# Tuning an antibody Fv against a Fibrobacter methyltransferase

The target is a class I SAM-dependent methyltransferase from an unclassified Fibrobacter, or possibly one domain of it.

Target sequence: MDNAFDVVVIANALHIIPEPSKALAEIRRVLKDDGILIAPNFIFPADGKRNLWQKLLSLVGVRFAHEWTEDEYKSFLKGNGWTITENCVIKVRIDLAYVECRK

Starting Fv, with VH and VL each numbered sequentially: VH: EVQLVQSGAEVKKPGSSVKVSCKASGYTFTYYDMHWVRQAPGQGLEWIGEILPFFDDTKYNQKFKDRATLTVDKSTSTAYMELSSLRSEDTAVYYCARSGFIPFLNEGEVWGQGTLVTVSS VL: DIQMTQSPSSVSASVGDRVTITCKASQSIYLAVAWYQQKPGKSPKLLIYKLFGRQSGVPSRFSDSGSGTDFTLTISSLQPEDFATYFCQQFATYSPTFGGGTKVEIK

Every structure and outcome here comes from computational prediction rather than measurement.

## 1. VH F101P

Q: Should VH F101P be considered a gain-of-binding variant?

A: No, it is predicted to lose binding. In CDR-H3, VH Phe101 rests against the target's helical Trp53 and Leu57. The proline candidate yields no reliable pose, so its contacts cannot explain the loss. The starting Fv remains the working design.

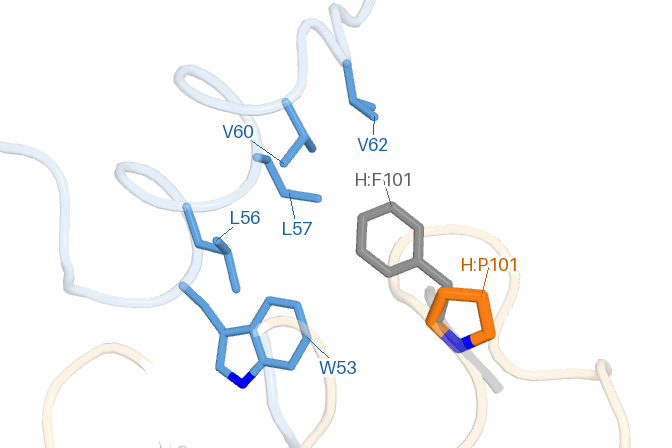
VH F101P near target Trp53 and Leu57, with the old side chain gray, the new one orange and target residues blue. These views use one predicted model apiece and draw its polar contacts as dashes; the text counts only contacts that most of the models share.

## 2. VL A92L

Q: What does VL A92L do to binding?

A: It enhances predicted binding and joins the working design. VL Ala92 in CDR-L3 only grazes target Ile90 and Lys91. Leucine packs against Ile90 and forms a backbone-to-backbone hydrogen bond with Lys91, while VL Phe91 also reaches Ile90. The larger hydrophobic side chain probably helps seat the loop.

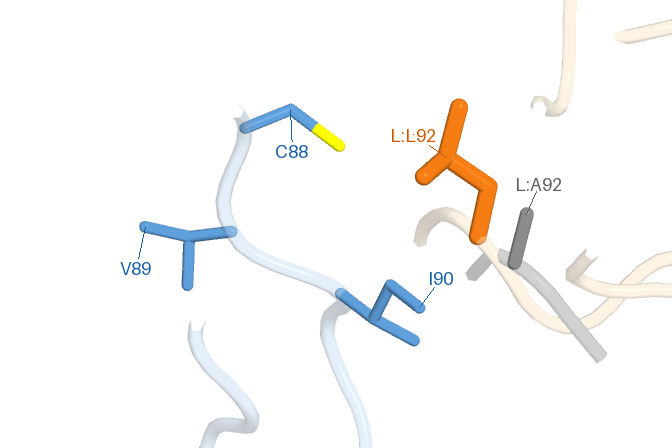
VL A92L beside target Cys88, Val89 and Ile90.

## 3. VH D57H and F104W

Q: With VH D57H and F104W, does the Fv bind more tightly than the working design?

A: No, modelled binding is weaker, and both are dropped. Neither residue at VH 57 touches the target steadily. VH Phe104 brushes target Asn12, whereas tryptophan lies against Asn12, Phe42 and Phe64. Losses elsewhere may outweigh this, including VH Asp33 packing on target Arg93 and VH Phe55 on target Leu56.

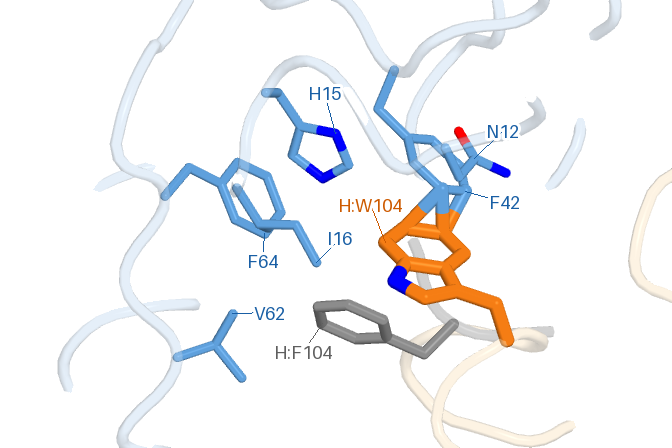
VH F104W among target Asn12, Phe42 and Phe64.

## 4. VH F101P and F104D

Q: Does VH F101P with F104D retain, exceed or fall short of the working design's binding?

A: It exceeds it in the prediction, and both are kept. VH Phe101 lies against target Leu56, Leu57 and Val60. Proline instead meets target Trp53 and makes a main-chain hydrogen bond with Ile94. VH 104 gives up its slight touch on target Asn12 and has no steady partner. Proline alone fares worse in candidate 1, so its value appears to depend on context, perhaps VH Asp104, VL Leu92 or both.

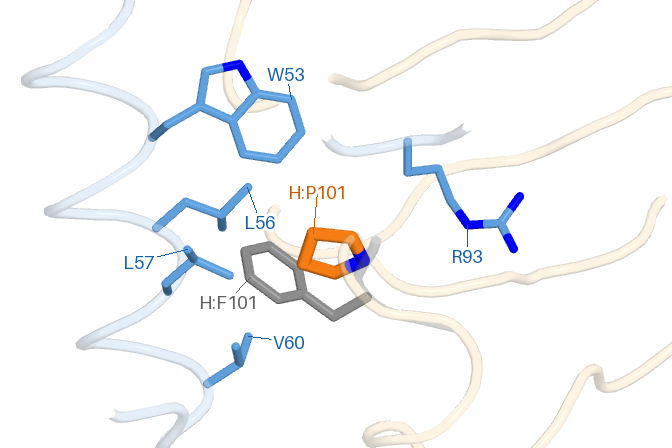
VH F101P near target Trp53, Leu56 and Arg93, with the old binder laid onto the new pose.

## 5. VH D33N and P103S

Q: Do VH D33N and P103S make a gain-of-binding variant?

A: No, computed binding falls, and neither is kept. VH Asp33 packs against target Arg93, which asparagine scarcely reaches. VH Ser103 meets target Val62 where proline has no steady contact, but VH Leu105 loses Val62 and VH Ile102 loses target Phe42. Removing a negative charge beside arginine may hurt, though the mutations are not tested separately.

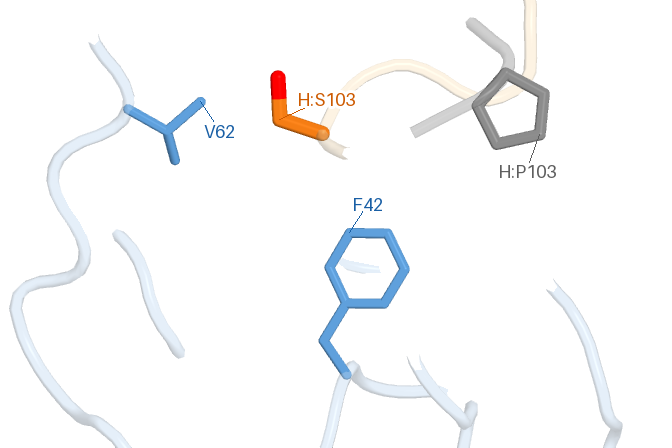
VH P103S near target Phe42 and Val62, with the old binder laid onto the new pose.

## 6. VL F52Y

Q: How does VL F52Y affect binding?

A: It greatly impairs predicted binding and is dropped. VL Phe52 in CDR-L2 sits against target Asn12 and Phe42. Tyrosine hydrogen-bonds to Asn12 and touches target Ala11 but leaves Phe42, and VH Phe54 and Phe55 lose some helix contacts. Accommodating the hydroxyl may cost more packing than its bond repays.

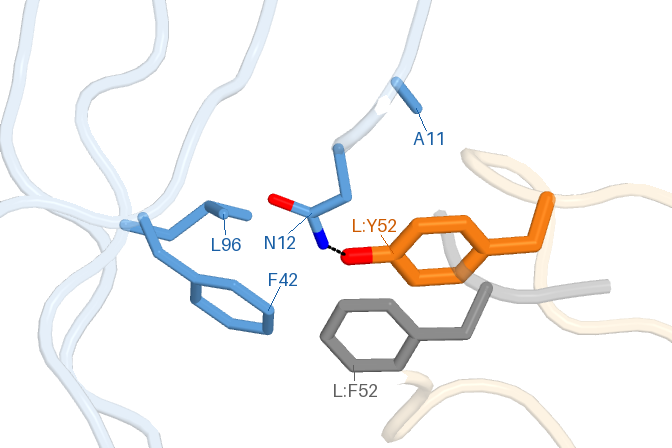
VL F52Y beside target Ala11, Asn12 and Phe42.

## 7. VL F91V

Q: Does the VL F91V candidate bind more tightly than the working design?

A: No, it is expected to bind more weakly, so phenylalanine stays. VL Phe91 spans target Ile90 and Val92, while valine reaches only Val92. The pose shifts, and VH Asp33 stops packing on target Arg93. The ring's bulk may help orient the whole Fv.

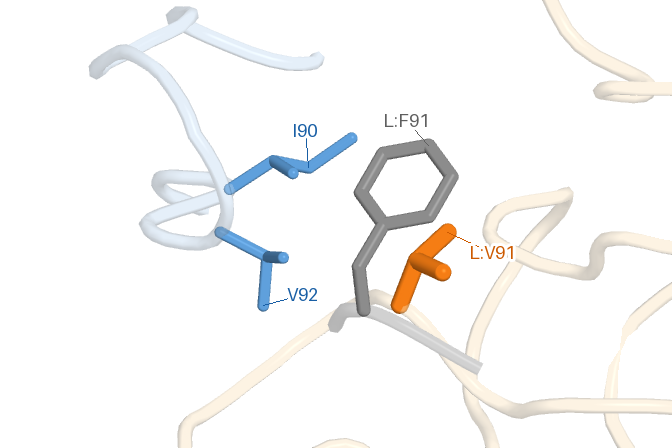
VL F91V beside target Ile90 and Val92.

## 8. VH S99P

Q: Does VH S99P match, surpass or trail the working design?

A: It trails in modelled binding and is set aside. VH Ser99 has no lasting target contact, and proline adds one with Arg93. However, VH Phe54 loses target Leu59 and VH Leu105 loses target Val62. Stiffening the base of CDR-H3 may disturb packing farther away.

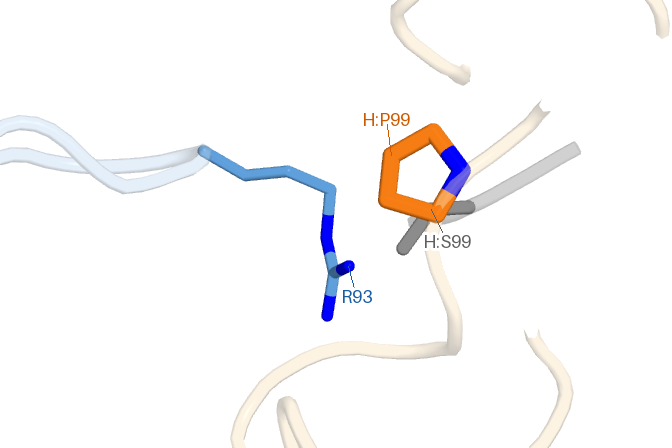
VH S99P beside target Arg93.

## 9. VH P101Y and VL L92Y

Q: Should VH P101Y with VL L92Y count as a gain of binding?

A: No, the predicted loss is large, and both are dropped. VH Tyr101 touches target Leu57 but gives up proline's packing on Trp53 and backbone bond with Ile94. VL Tyr92 keeps target Ile90 and adds Cys88. The lost backbone bond is a plausible cause, although either mutation could contribute.

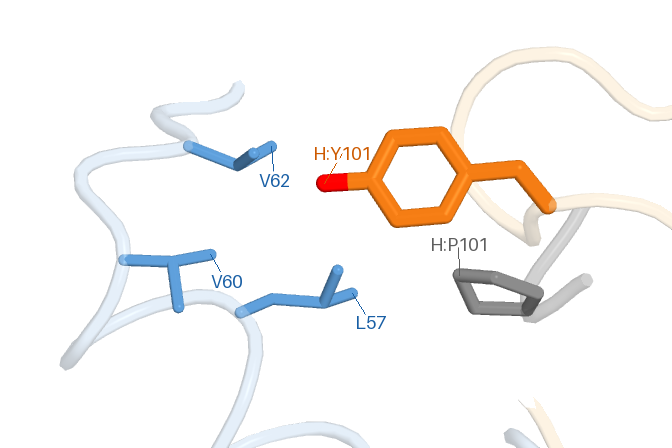
VH P101Y near target Leu57, Val60 and Val62, with the old binder laid onto the new pose.

## 10. VL L51Y

Q: What happens to binding with VL L51Y?

A: It is severely impaired in the prediction, so leucine stays. VL Leu51 in CDR-L2 nestles against target Pro40. Tyrosine may be too bulky here, but without a dependable pose that remains a guess.

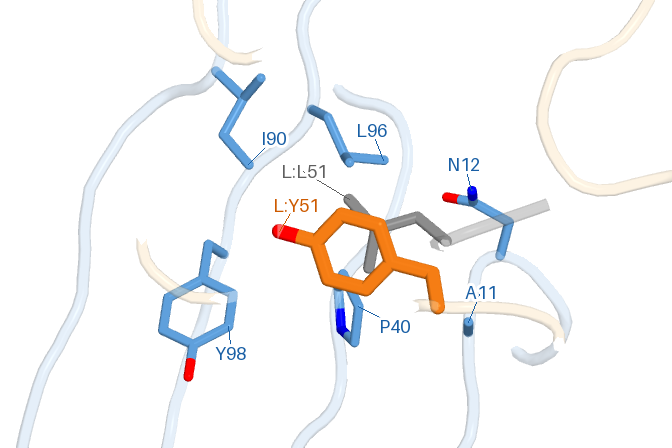
VL L51Y near target Asn12, Pro40 and Tyr98.

## 11. VH G100S

Q: Does VH G100S give tighter binding than the working design?

A: Yes, computed binding is tighter, and the mutation is carried forward. VH Gly100 skims target Arg93, and serine has no steady target contact, so contacts do not explain the gain. Serine might restrain CDR-H3, since its backbone is less flexible than glycine's.

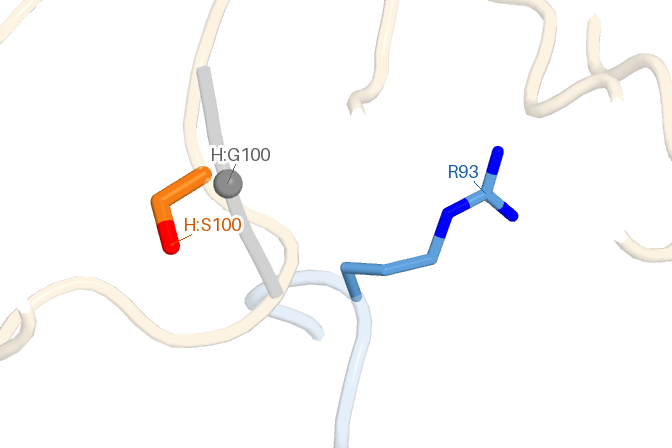
VH G100S near target Arg93.

## 12. VH P103W

Q: Does VH P103W retain, exceed or fall short of the working design's binding?

A: It is predicted to fall short and is dropped. VH Pro103 now rests on target Phe42, whereas tryptophan lies against Val60 and Val62. VH Ile102 gains contacts, but VH Pro101 loses target Trp53 and Leu56. The large ring seems to rearrange the loop unfavorably.

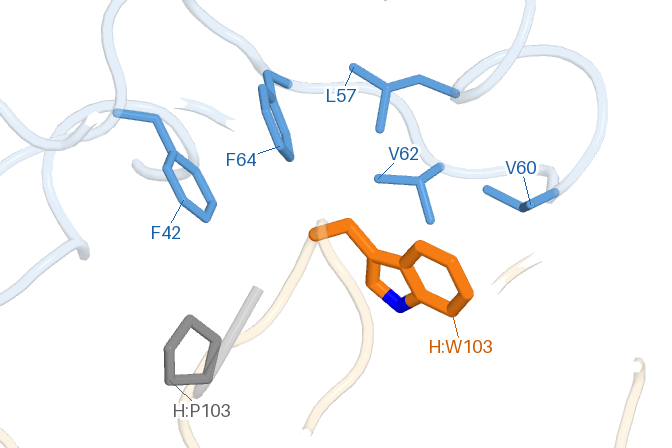
VH P103W near target Phe42, Val60 and Val62, with the old binder laid onto the new pose.

## 13. VH I102L and D104S

Q: Is VH I102L with D104S a gain-of-binding variant?

A: No, it loses modelled binding, and neither is kept. VH Ile102 fits among target Phe42, Leu57, Val62, Phe64 and Ile94. Leucine misses Ile94, and VH Pro101 loses target Trp53. At VH 104, aspartate and serine both merely brush the target. Side-chain branching may matter in this hydrophobic patch, though the lost charge could also contribute.

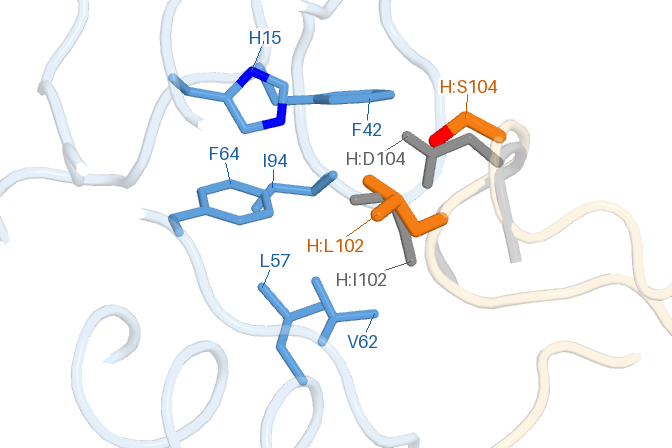
VH I102L and D104S among target His15, Phe42, Phe64 and Ile94.

## 14. VH T58I and VL Y94D

Q: What do VH T58I and VL Y94D do to binding?

A: They enhance predicted binding, and both enter the working design. VH 58 has no steady target contact before or after, but neighboring VH Asp57 gains packing and a backbone hydrogen bond with target Arg93. VL Asp94 lies against target Lys91 as tyrosine does, and its charge may suit the lysine. Neither mutation can be credited alone.

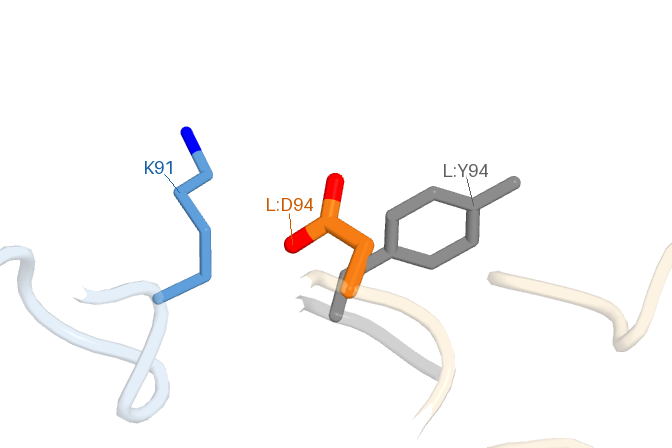
VL Y94D beside target Lys91.

## 15. VL Y30F

Q: Does the VL Y30F candidate hold the target more tightly than the working design?

A: No, predicted binding is essentially unchanged, and tyrosine stays. VL Tyr30 in CDR-L1 hydrogen-bonds to target Glu86 and packs against Glu86, Cys88 and Tyr98. Phenylalanine keeps only Cys88 and Tyr98, suggesting that the ring matters more than the hydroxyl.

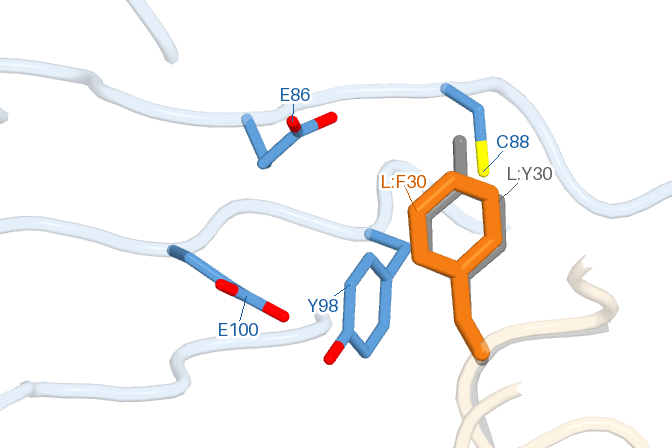
VL Y30F beside target Glu86, Cys88 and Tyr98.

## 16. VH I102V and VL Y30D

Q: Does VH I102V with VL Y30D equal, exceed or fall short of the working design?

A: It falls far short in computed binding, and both are dropped. The smaller VH Val102 no longer reaches target Val62 or Phe64. VL Asp30 keeps target Tyr98 but loses Cys88 and brings negative charge near Glu86 and Glu100. VL Leu92 also loses its backbone bond with target Lys91. Repulsion and poorer packing probably combine.

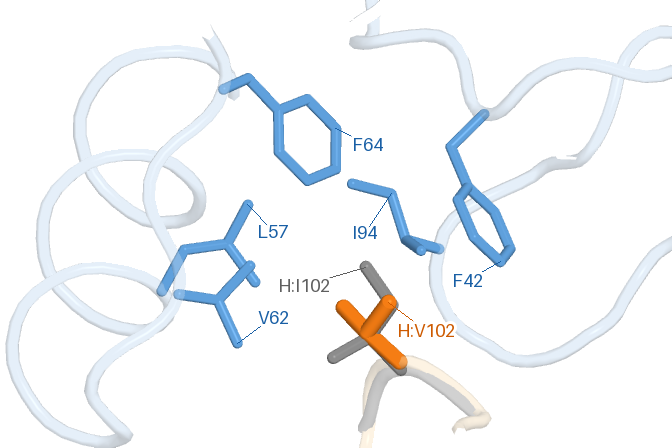
VH I102V among target Phe42, Val62, Phe64 and Ile94.

## 17. VH F55L

Q: Should VH F55L be considered a gain-of-binding variant?

A: No, its predicted effect is neutral, and phenylalanine stays. VH Phe55 in CDR-H2 covers target Leu52, Trp53 and Leu56. Leucine gives up Leu56, but the remaining hydrophobic contact with this helix appears sufficient.

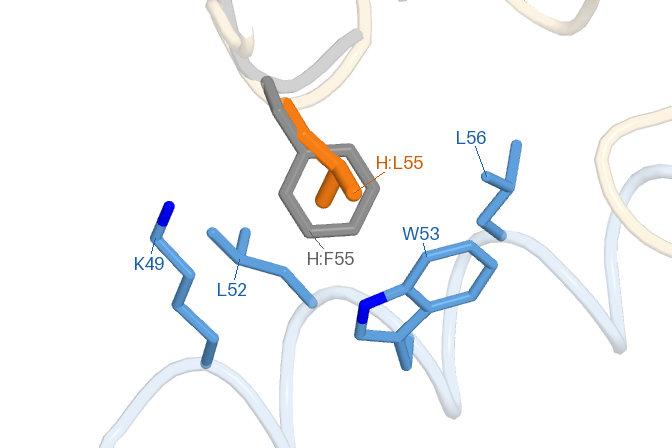
VH F55L beside target Leu52, Trp53 and Leu56.

## 18. VH Y32V

Q: How does VH Y32V change binding?

A: It impairs modelled binding and is dropped. VH Tyr32 in CDR-H1 leans on target Val60, while valine makes no steady contact. VH Phe55 and Pro101 also lose target Leu56, and VH Ile102 loses target Phe64. The ring may therefore support nearby loops too.

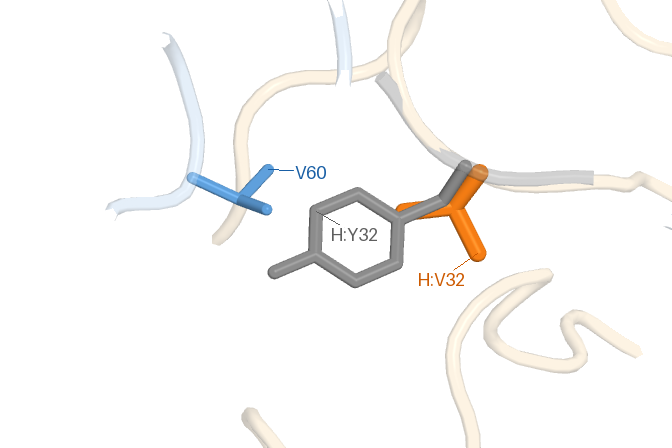
VH Y32V beside target Val60.

## The resulting design

Candidate 14 is the best overall and is predicted to bind far better than the start. It carries VH T58I, G100S, F101P and F104D, with VL A92L and Y94D.

Final sequence: VH: EVQLVQSGAEVKKPGSSVKVSCKASGYTFTYYDMHWVRQAPGQGLEWIGEILPFFDDIKYNQKFKDRATLTVDKSTSTAYMELSSLRSEDTAVYYCARSSPIPDLNEGEVWGQGTLVTVSS VL: DIQMTQSPSSVSASVGDRVTITCKASQSIYLAVAWYQQKPGKSPKLLIYKLFGRQSGVPSRFSDSGSGTDFTLTISSLQPEDFATYFCQQFLTDSPTFGGGTKVEIK

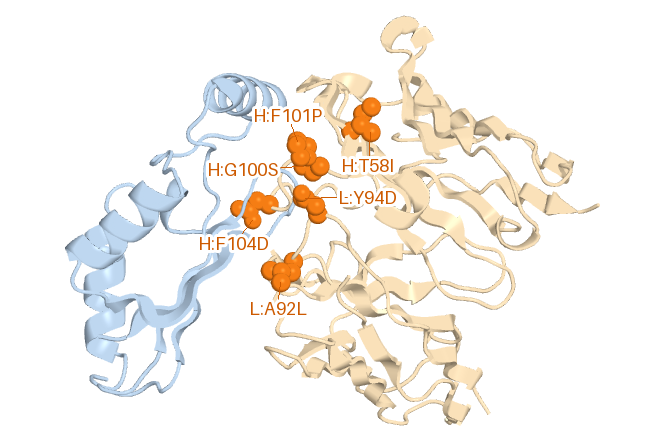
The final complex, with the target pale blue, the binder pale orange and side chains that differ from the start as orange spheres.

## What this target wants

The predictions favor a closely fitted CDR-H3. In the final setting, that means serine at VH 100, proline at VH 101 bonding to the backbone of target Ile94, isoleucine at VH 102 in the hydrophobic patch, and proline at VH 103 against target Phe42. Aromatic VH Tyr31, Tyr32, Phe54 and Phe55 cover the target helix from Leu52 to Val60, with leucine tolerated at VH 55. Acidic VH Asp33, Glu50 and Asp57 form salt bridges with target Arg93.

On the target's strands, the models favor a ring at VL 30 against Cys88 and Tyr98, and sizeable hydrophobic side chains at VL 91 and 92 against Ile90. They disfavor tyrosine at VL 51 or 52, valine at VH 32 or VL 91, proline at VH 99, tryptophan at VH 103, and probably negative charge near target Glu86 and Glu100. A new local contact is best judged alongside what the rest of the interface gives up for it.